# Minibinder replacements against fatty acid binding protein 9

The target is fatty acid binding protein 9.

Target sequence: LPGLAIMIEPFLGTWKLVSSENFEEYMKQLGMSTAARNLAGLAKPRISISVNGDEVNIKTESSFKNTEISFKLGEEFDETTADNRKVKEYAMNKTVSTRIYEKV

Starting binder: MERLRILFILIESDGRQVLIEVLPPFFESEGAEEIAERKARRLARENPGGTIRYLIIEEEKEN

Backbone model:
Amino acid sequence: LPGLAIMIEPFLGTWKLVSSENFEEYMKQLGMSTAARNLAGLAKPRISISVNGDEVNIKTESSFKNTEISFKLGEEFDETTADNRKVKEYAMNKTVSTRIYEKV
Amino acid sequence: MERLRILFILIESDGRQVLIEVLPPFFESEGAEEIAERKARRLARENPGGTIRYLIIEEEKEN
């Protein structure tokens, strides 16, 4: 349990978007409409990450959409599999979006 | 039912913290660890003395 708390510690806080790459193309690949992509592209989300006991909460808030998830910290790994190569090739052929946040 | 978000925390050698969100355009978790590890290795090479951790998040698809 202490090791899990140390693992999450640097994520904790509220984070604001400061740069975004390839987000338009990512949204197109998801099939989002032009209107939705325009609204989402203007948004400047904040990500709030907190922990209560062994439960992590991640909240993303923006003018476009709010999402929130919770999960328990757990020792959850994971088996390395050779099959990951096919998904790796798939990801390499599609545009991922990279978005950078700084602590508020 | 699964949209993937990969969150990296980069702690630079001077103590600054940066959160990096990577959004792959696929909805399956297979291969997500390999993508995260490749990015983590690249971040480590680009930031000597830094610390990198990551989380892979699957978000539910709405019905």

All structures and binding effects here are computed predictions, not experimental findings.

## K39E+R53N

Problem: Taking the starting binder as the template, is K39E+R53N a stronger binder, a weaker one, or no different?

Solution: A stronger binder, by prediction. In the binder's helix, E39 grazes target V96, where lysine had no steady partner. In strand 3, N53 only brushes target F11, which arginine lay against. Binder E21 gains a salt bridge to target R99, so lowering the binder's positive charge may help, though neither replacement is tested alone. This mutant becomes the template.

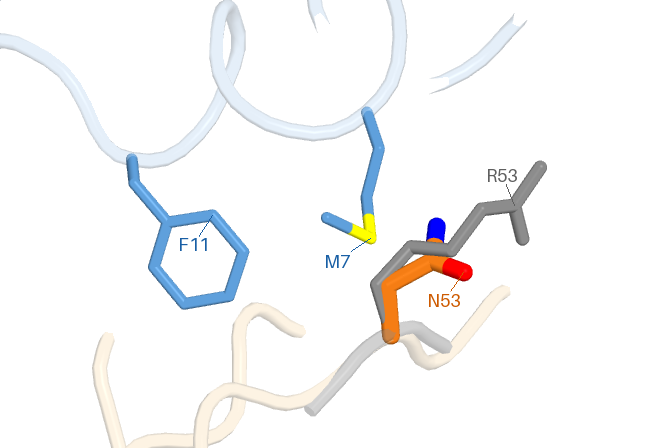
R53N near target M7 and F11, with the old side chain gray, the new one orange and target residues blue. Only one of the repeated predictions is pictured each time, with dashes for its possible hydrogen bonds; a bond that most other predictions lack is treated as absent in the text.

## P24R+I56P

Problem: Does P24R+I56P improve or worsen binding?

Solution: It improves predicted binding. In binder strand 2, position 24 trades target Y90 for V96, despite bringing a positive charge near target K94. Loop residue P56 rests on target F71, where isoleucine had no lasting contact. Binder M1 and R3 also reach target L30 and Y26. The added nonpolar contact may explain the gain, and both replacements join the template.

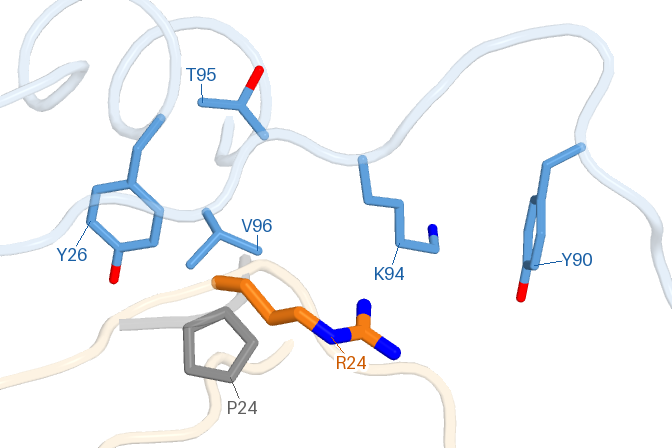
P24R with target Y26, Y90, K94, T95 and V96.

## S29N

Problem: Would S29N be a gain or a loss?

Solution: Neither, as modelled. This binder loop position goes from skimming target R85 to skimming K86, V87 and K88. One small polar residue probably serves as well as another at this fringe. The template stays.

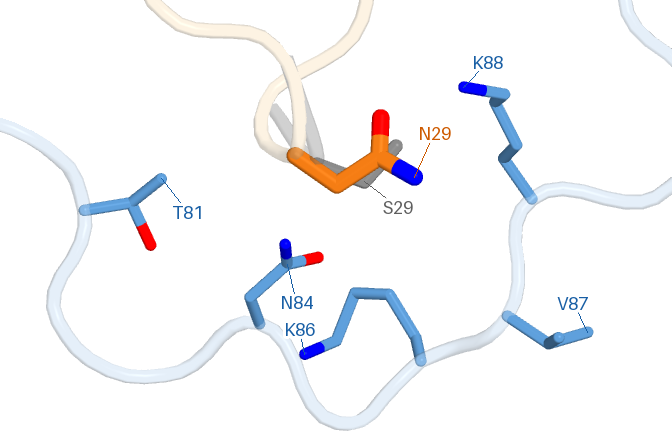
S29N with target T81, N84, K86, V87 and K88.

## R3D+I20T

Problem: How does R3D+I20T change binding?

Solution: It sharply erodes predicted binding. In binder strand 1, R3 lies against target Y26 and L30, whereas the short aspartate only hydrogen bonds to Y26. In strand 2, I20 sits on target I100, which the more polar threonine hardly reaches. Either loss of nonpolar contact could be responsible. The template is kept.

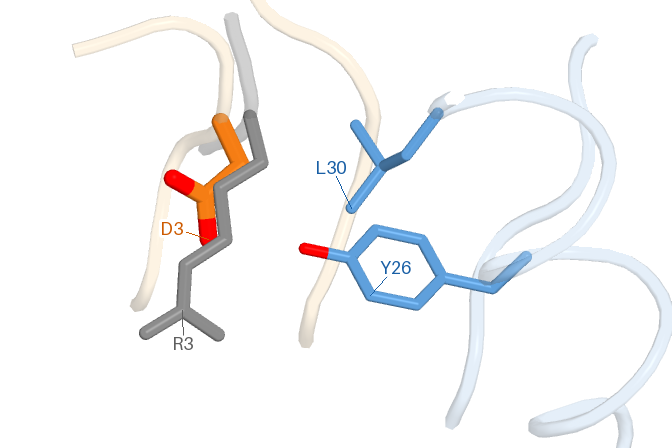
R3D beside target Y26 and L30.

## R5Y+R24M

Problem: Does R5Y+R24M bind more tightly or more loosely than the template?

Solution: Much more loosely, the prediction says. Binder R5, in strand 1, hydrogen bonds to target T60, while tyrosine merely grazes I58. M24 loosens arginine's hold on target V96. Removing the like charge near target K94 evidently does not make up for these losses. Both arginines remain.

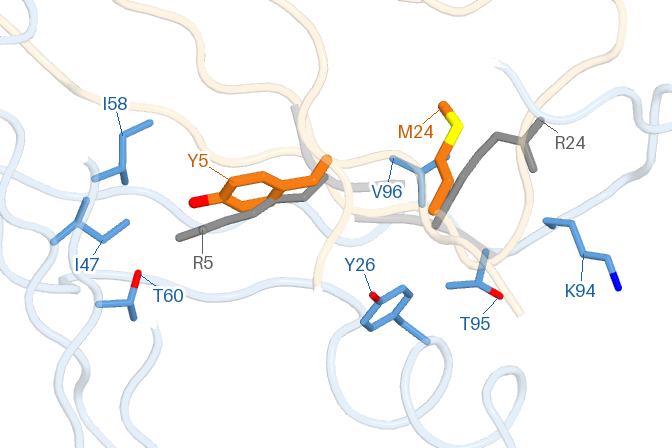
R5Y and R24M with target Y26, I47, I58, T60 and K94 to V96.

## L23E+F27M

Problem: If we make L23E+F27M, do we lose affinity?

Solution: No, predicted affinity is kept. In binder strand 2, E23 gives up leucine's contact with target F23 but forms a salt bridge to R99, still touching Y26 and pairing with the S97 backbone. Loop residue M27 meets target K94 more lightly than phenylalanine does. The salt bridge may offset the lost packing. The template is unchanged.

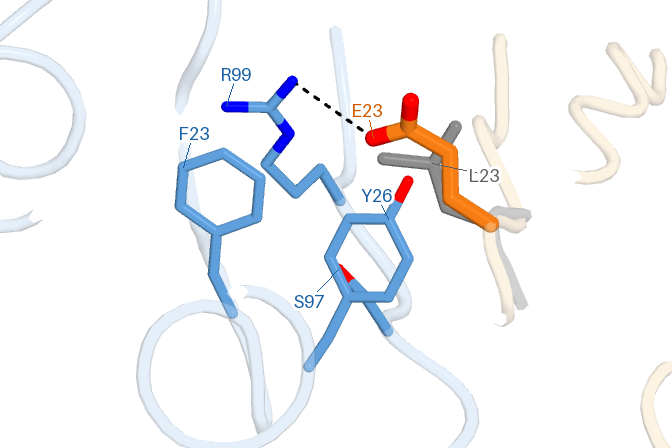
L23E among target F23, Y26, S97 and R99.

## Q17F+I20Y

Problem: Is Q17F+I20Y a stronger binder, a weaker one, or no different?

Solution: A far weaker binder in the model, with a different pose. Binder Q17 normally touches target P10 and hydrogen bonds to K103. F17 instead takes the place of binder L19, among target F11, W15, I47 and Y101, while position 20 moves from target I100 to T98. This suggests that strand 2 slips by two residues, perhaps to bury the new phenylalanine. Neither replacement is adopted.

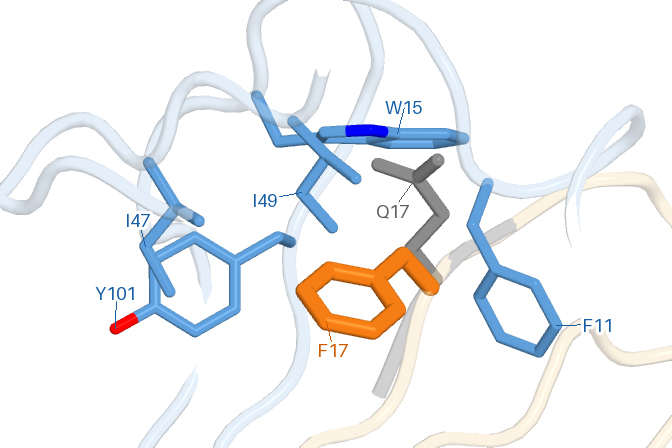
Q17F with target F11, W15, I47, I49 and Y101, the old binder overlaid on the new pose.

## E34D

Problem: Does E34D improve or worsen binding?

Solution: Neither; the prediction looks neutral. This binder helix position has no steady target contact with either acid, so shortening the side chain probably costs nothing. The template keeps E34.

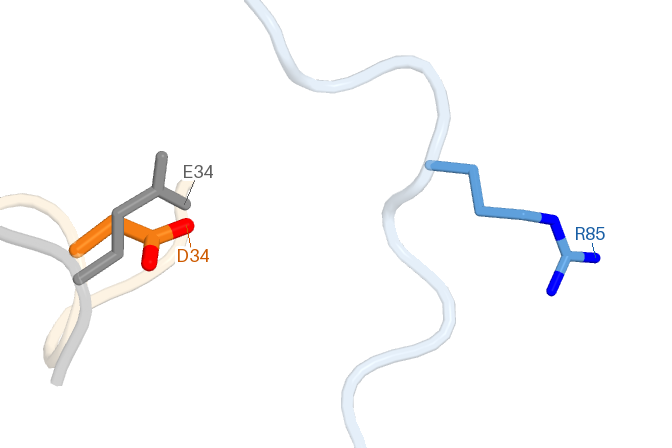
E34D and target R85.

## L19F+L23Y

Problem: Would L19F+L23Y be a gain or a loss?

Solution: A large predicted loss. Binder L19 fits among target F11, W15, I47, I49 and Y101, and phenylalanine loses F11. Y23 adds contact with target R99. Both keep their backbone pairing, but binder Q17 loses its bond to target K103. The rigid rings may fit these sites less well than leucine. Both leucines stay.

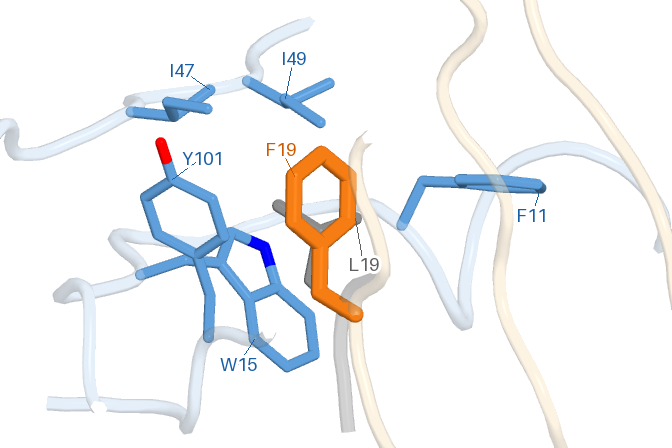
L19F among target F11, W15, I47, I49 and Y101.

## F8N

Problem: How does F8N change binding?

Solution: It erodes computed binding. Both side chains only brush target F11, so direct contact does not explain the result. Asparagine may support binder strand 1 less well: binder M1 and R3 leave target L30, and Q17 loses its bond to target K103. F8 is retained.

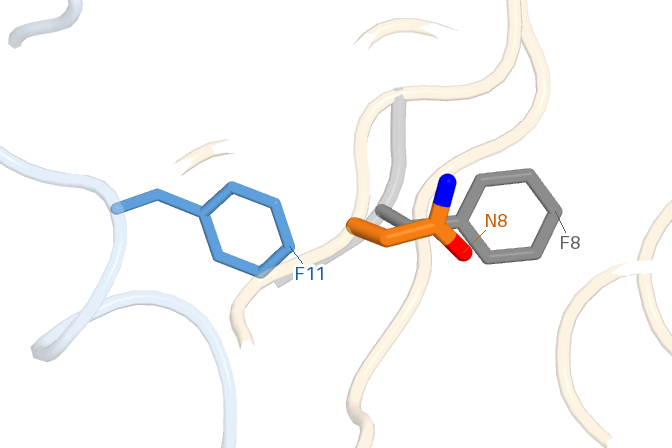
F8N near target F11.

## L7Y+E33V

Problem: Does L7Y+E33V bind more tightly or more loosely than the template?

Solution: Far more loosely, as predicted. In binder strand 1, Y7 keeps leucine's contact with target I58 and adds I47, while helix position 33 loses a faint touch on target T80. The binder's R5 bond to target T60 and I20 contact with target I100 disappear. Tyrosine's bulk may displace its neighbors, though valine could also contribute. The template stands.

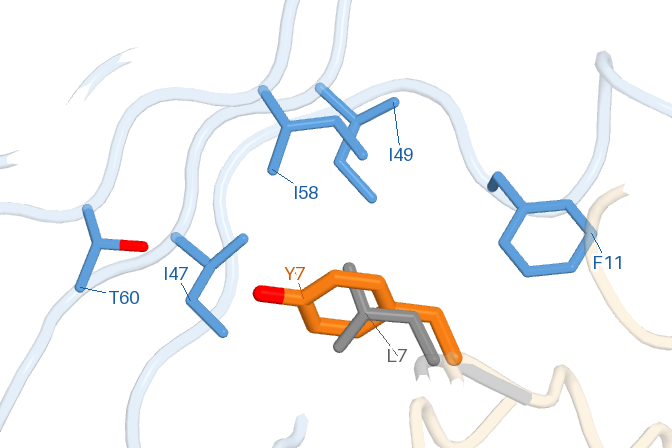
L7Y with target F11, I47, I49, I58 and T60.

## M1P+N53Y

Problem: If we make M1P+N53Y, do we lose affinity?

Solution: Yes, predicted affinity falls. At the binder's tip, proline touches target L30 as methionine does. Y53 settles on target P10 and F11, gaining contact over asparagine, but binder I11 and Q17 lose P10, and Q17's bond to target K103 breaks. The ring may crowd them out, although its effect is not separated from proline's. Neither is carried forward.

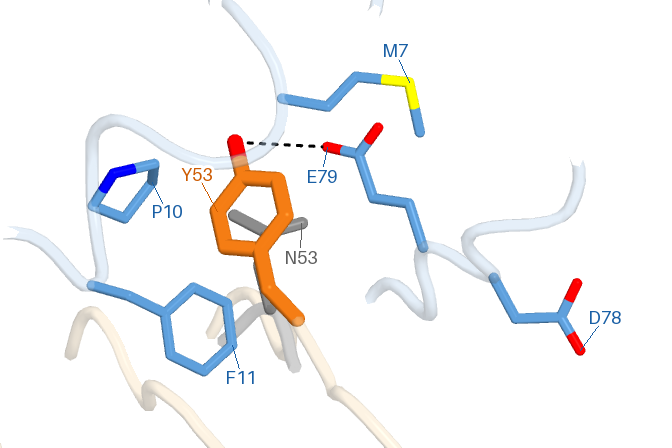
N53Y with target M7, P10, F11, D78 and E79.

## F8Y+Q17K

Problem: Is F8Y+Q17K a stronger binder, a weaker one, or no different?

Solution: A much weaker binder, by prediction. The pose shifts, taking binder position 8 from the edge of target F11 to I47 and I58. K17 lies on target W15 and sets a positive charge near K103, where glutamine made a hydrogen bond. Repulsion and the displaced strand 1 are both plausible causes. The template is kept.

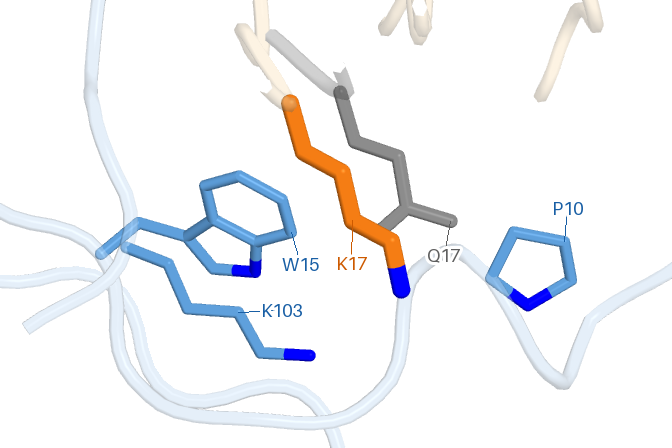
Q17K with target P10, W15 and K103.

## E59I

Problem: Does E59I improve or worsen binding?

Solution: It improves modelled binding. Neither residue at this position in binder strand 4 steadily touches the target, and binder E62 even loses a salt bridge to target K65, so contacts do not explain the gain. Isoleucine favors β-strands and may steady the binder itself. E59I joins the template.

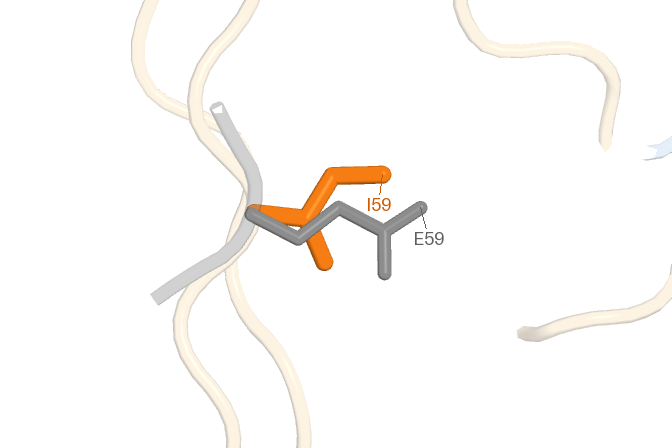
E59I, with no target residue close enough to draw.

## E30D+N53H

Problem: Would E30D+N53H be a gain or a loss?

Solution: Neither one, in the prediction. Binder loop residue D30 forms a salt bridge to target K94, where glutamate only skimmed Y90. H53 lies against target M7 and F11, more closely than asparagine. These peripheral additions may be worth little, or hidden costs may cancel them. The template is unchanged.

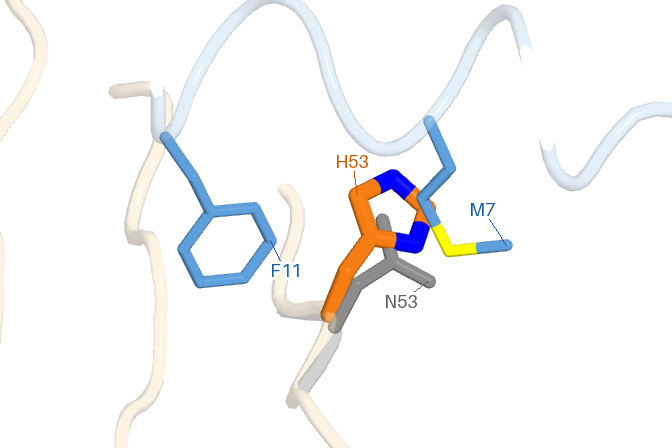
N53H beside target M7 and F11.

## R5F+V18T

Problem: How does R5F+V18T change binding?

Solution: It severely erodes predicted binding. Binder F5 has no steady partner to replace arginine's bond to target T60. In strand 2, T18 brushes target W15, I100 and Y101 as valine does. The pose shifts, and binder M1 and R3 leave target L30. Together with R5Y+R24M, this points toward losing R5, though neither mutant isolates it. Both replacements are dropped.

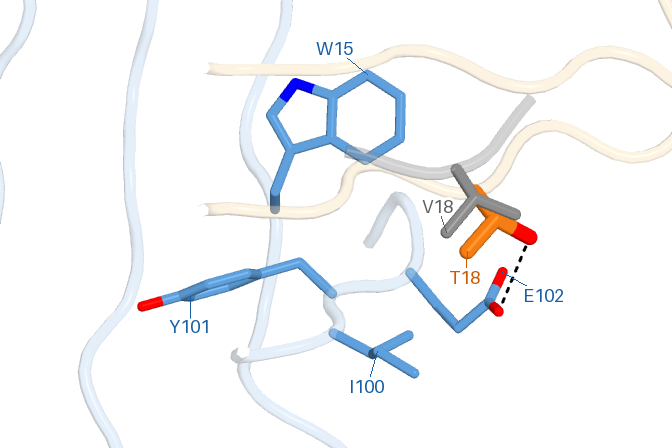
V18T with target W15, I100, Y101 and E102.

## What this target wants

The best design is K39E+R53N+P24R+I56P+E59I. It is predicted to bind far better than the starting binder, through a confidently modelled interface.

Final binder: MERLRILFILIESDGRQVLIEVLRPFFESEGAEEIAEREARRLARENPGGTINYLPIEIEKEN

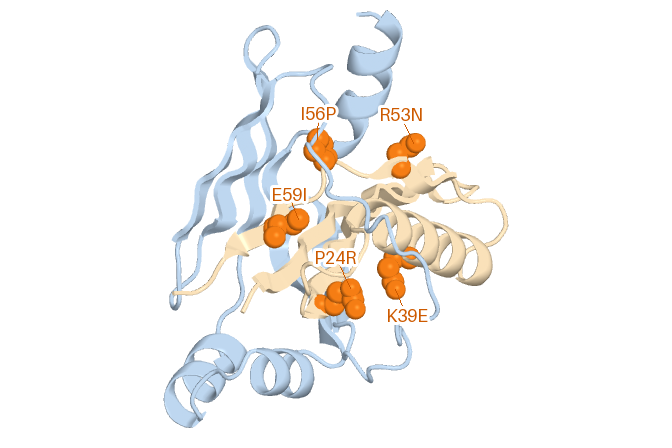
The final complex, with the target pale blue, the binder pale orange and changed side chains as orange spheres.

The predictions favor a binder strand that pairs with the target's backbone, joining binder L19, E21 and L23 to target Y101, R99 and S97. Aliphatic side chains supply much of the packing: binder L7, I9 and L19 cover the hydrophobic surface around target F11, W15, I47 and I58, and binder I20 meets target I100. Binder position 23 accepts leucine or, alongside F27M, glutamate.

Around this core, the models favor long arginines at binder positions 3, 5 and 24, reaching target Y26, T60 and V96. They also favor a neutral hydrogen bonder at 17 for target K103, an acid at 21 for target R99, and P56 against target F71. Away from direct contact, binder F8 and I59 appear useful, while positions 29 and 34 tolerate conservative replacements.

The predictions disfavor mutants with new aromatic rings at binder positions 5, 7, 17, 19, 20 or 23, tyrosine at 53, or lysine facing target K103. These all come from paired replacements, so the blame on any one is uncertain. Extra contact is generally not favored when it disturbs the strand alignment or the existing hydrogen bonds.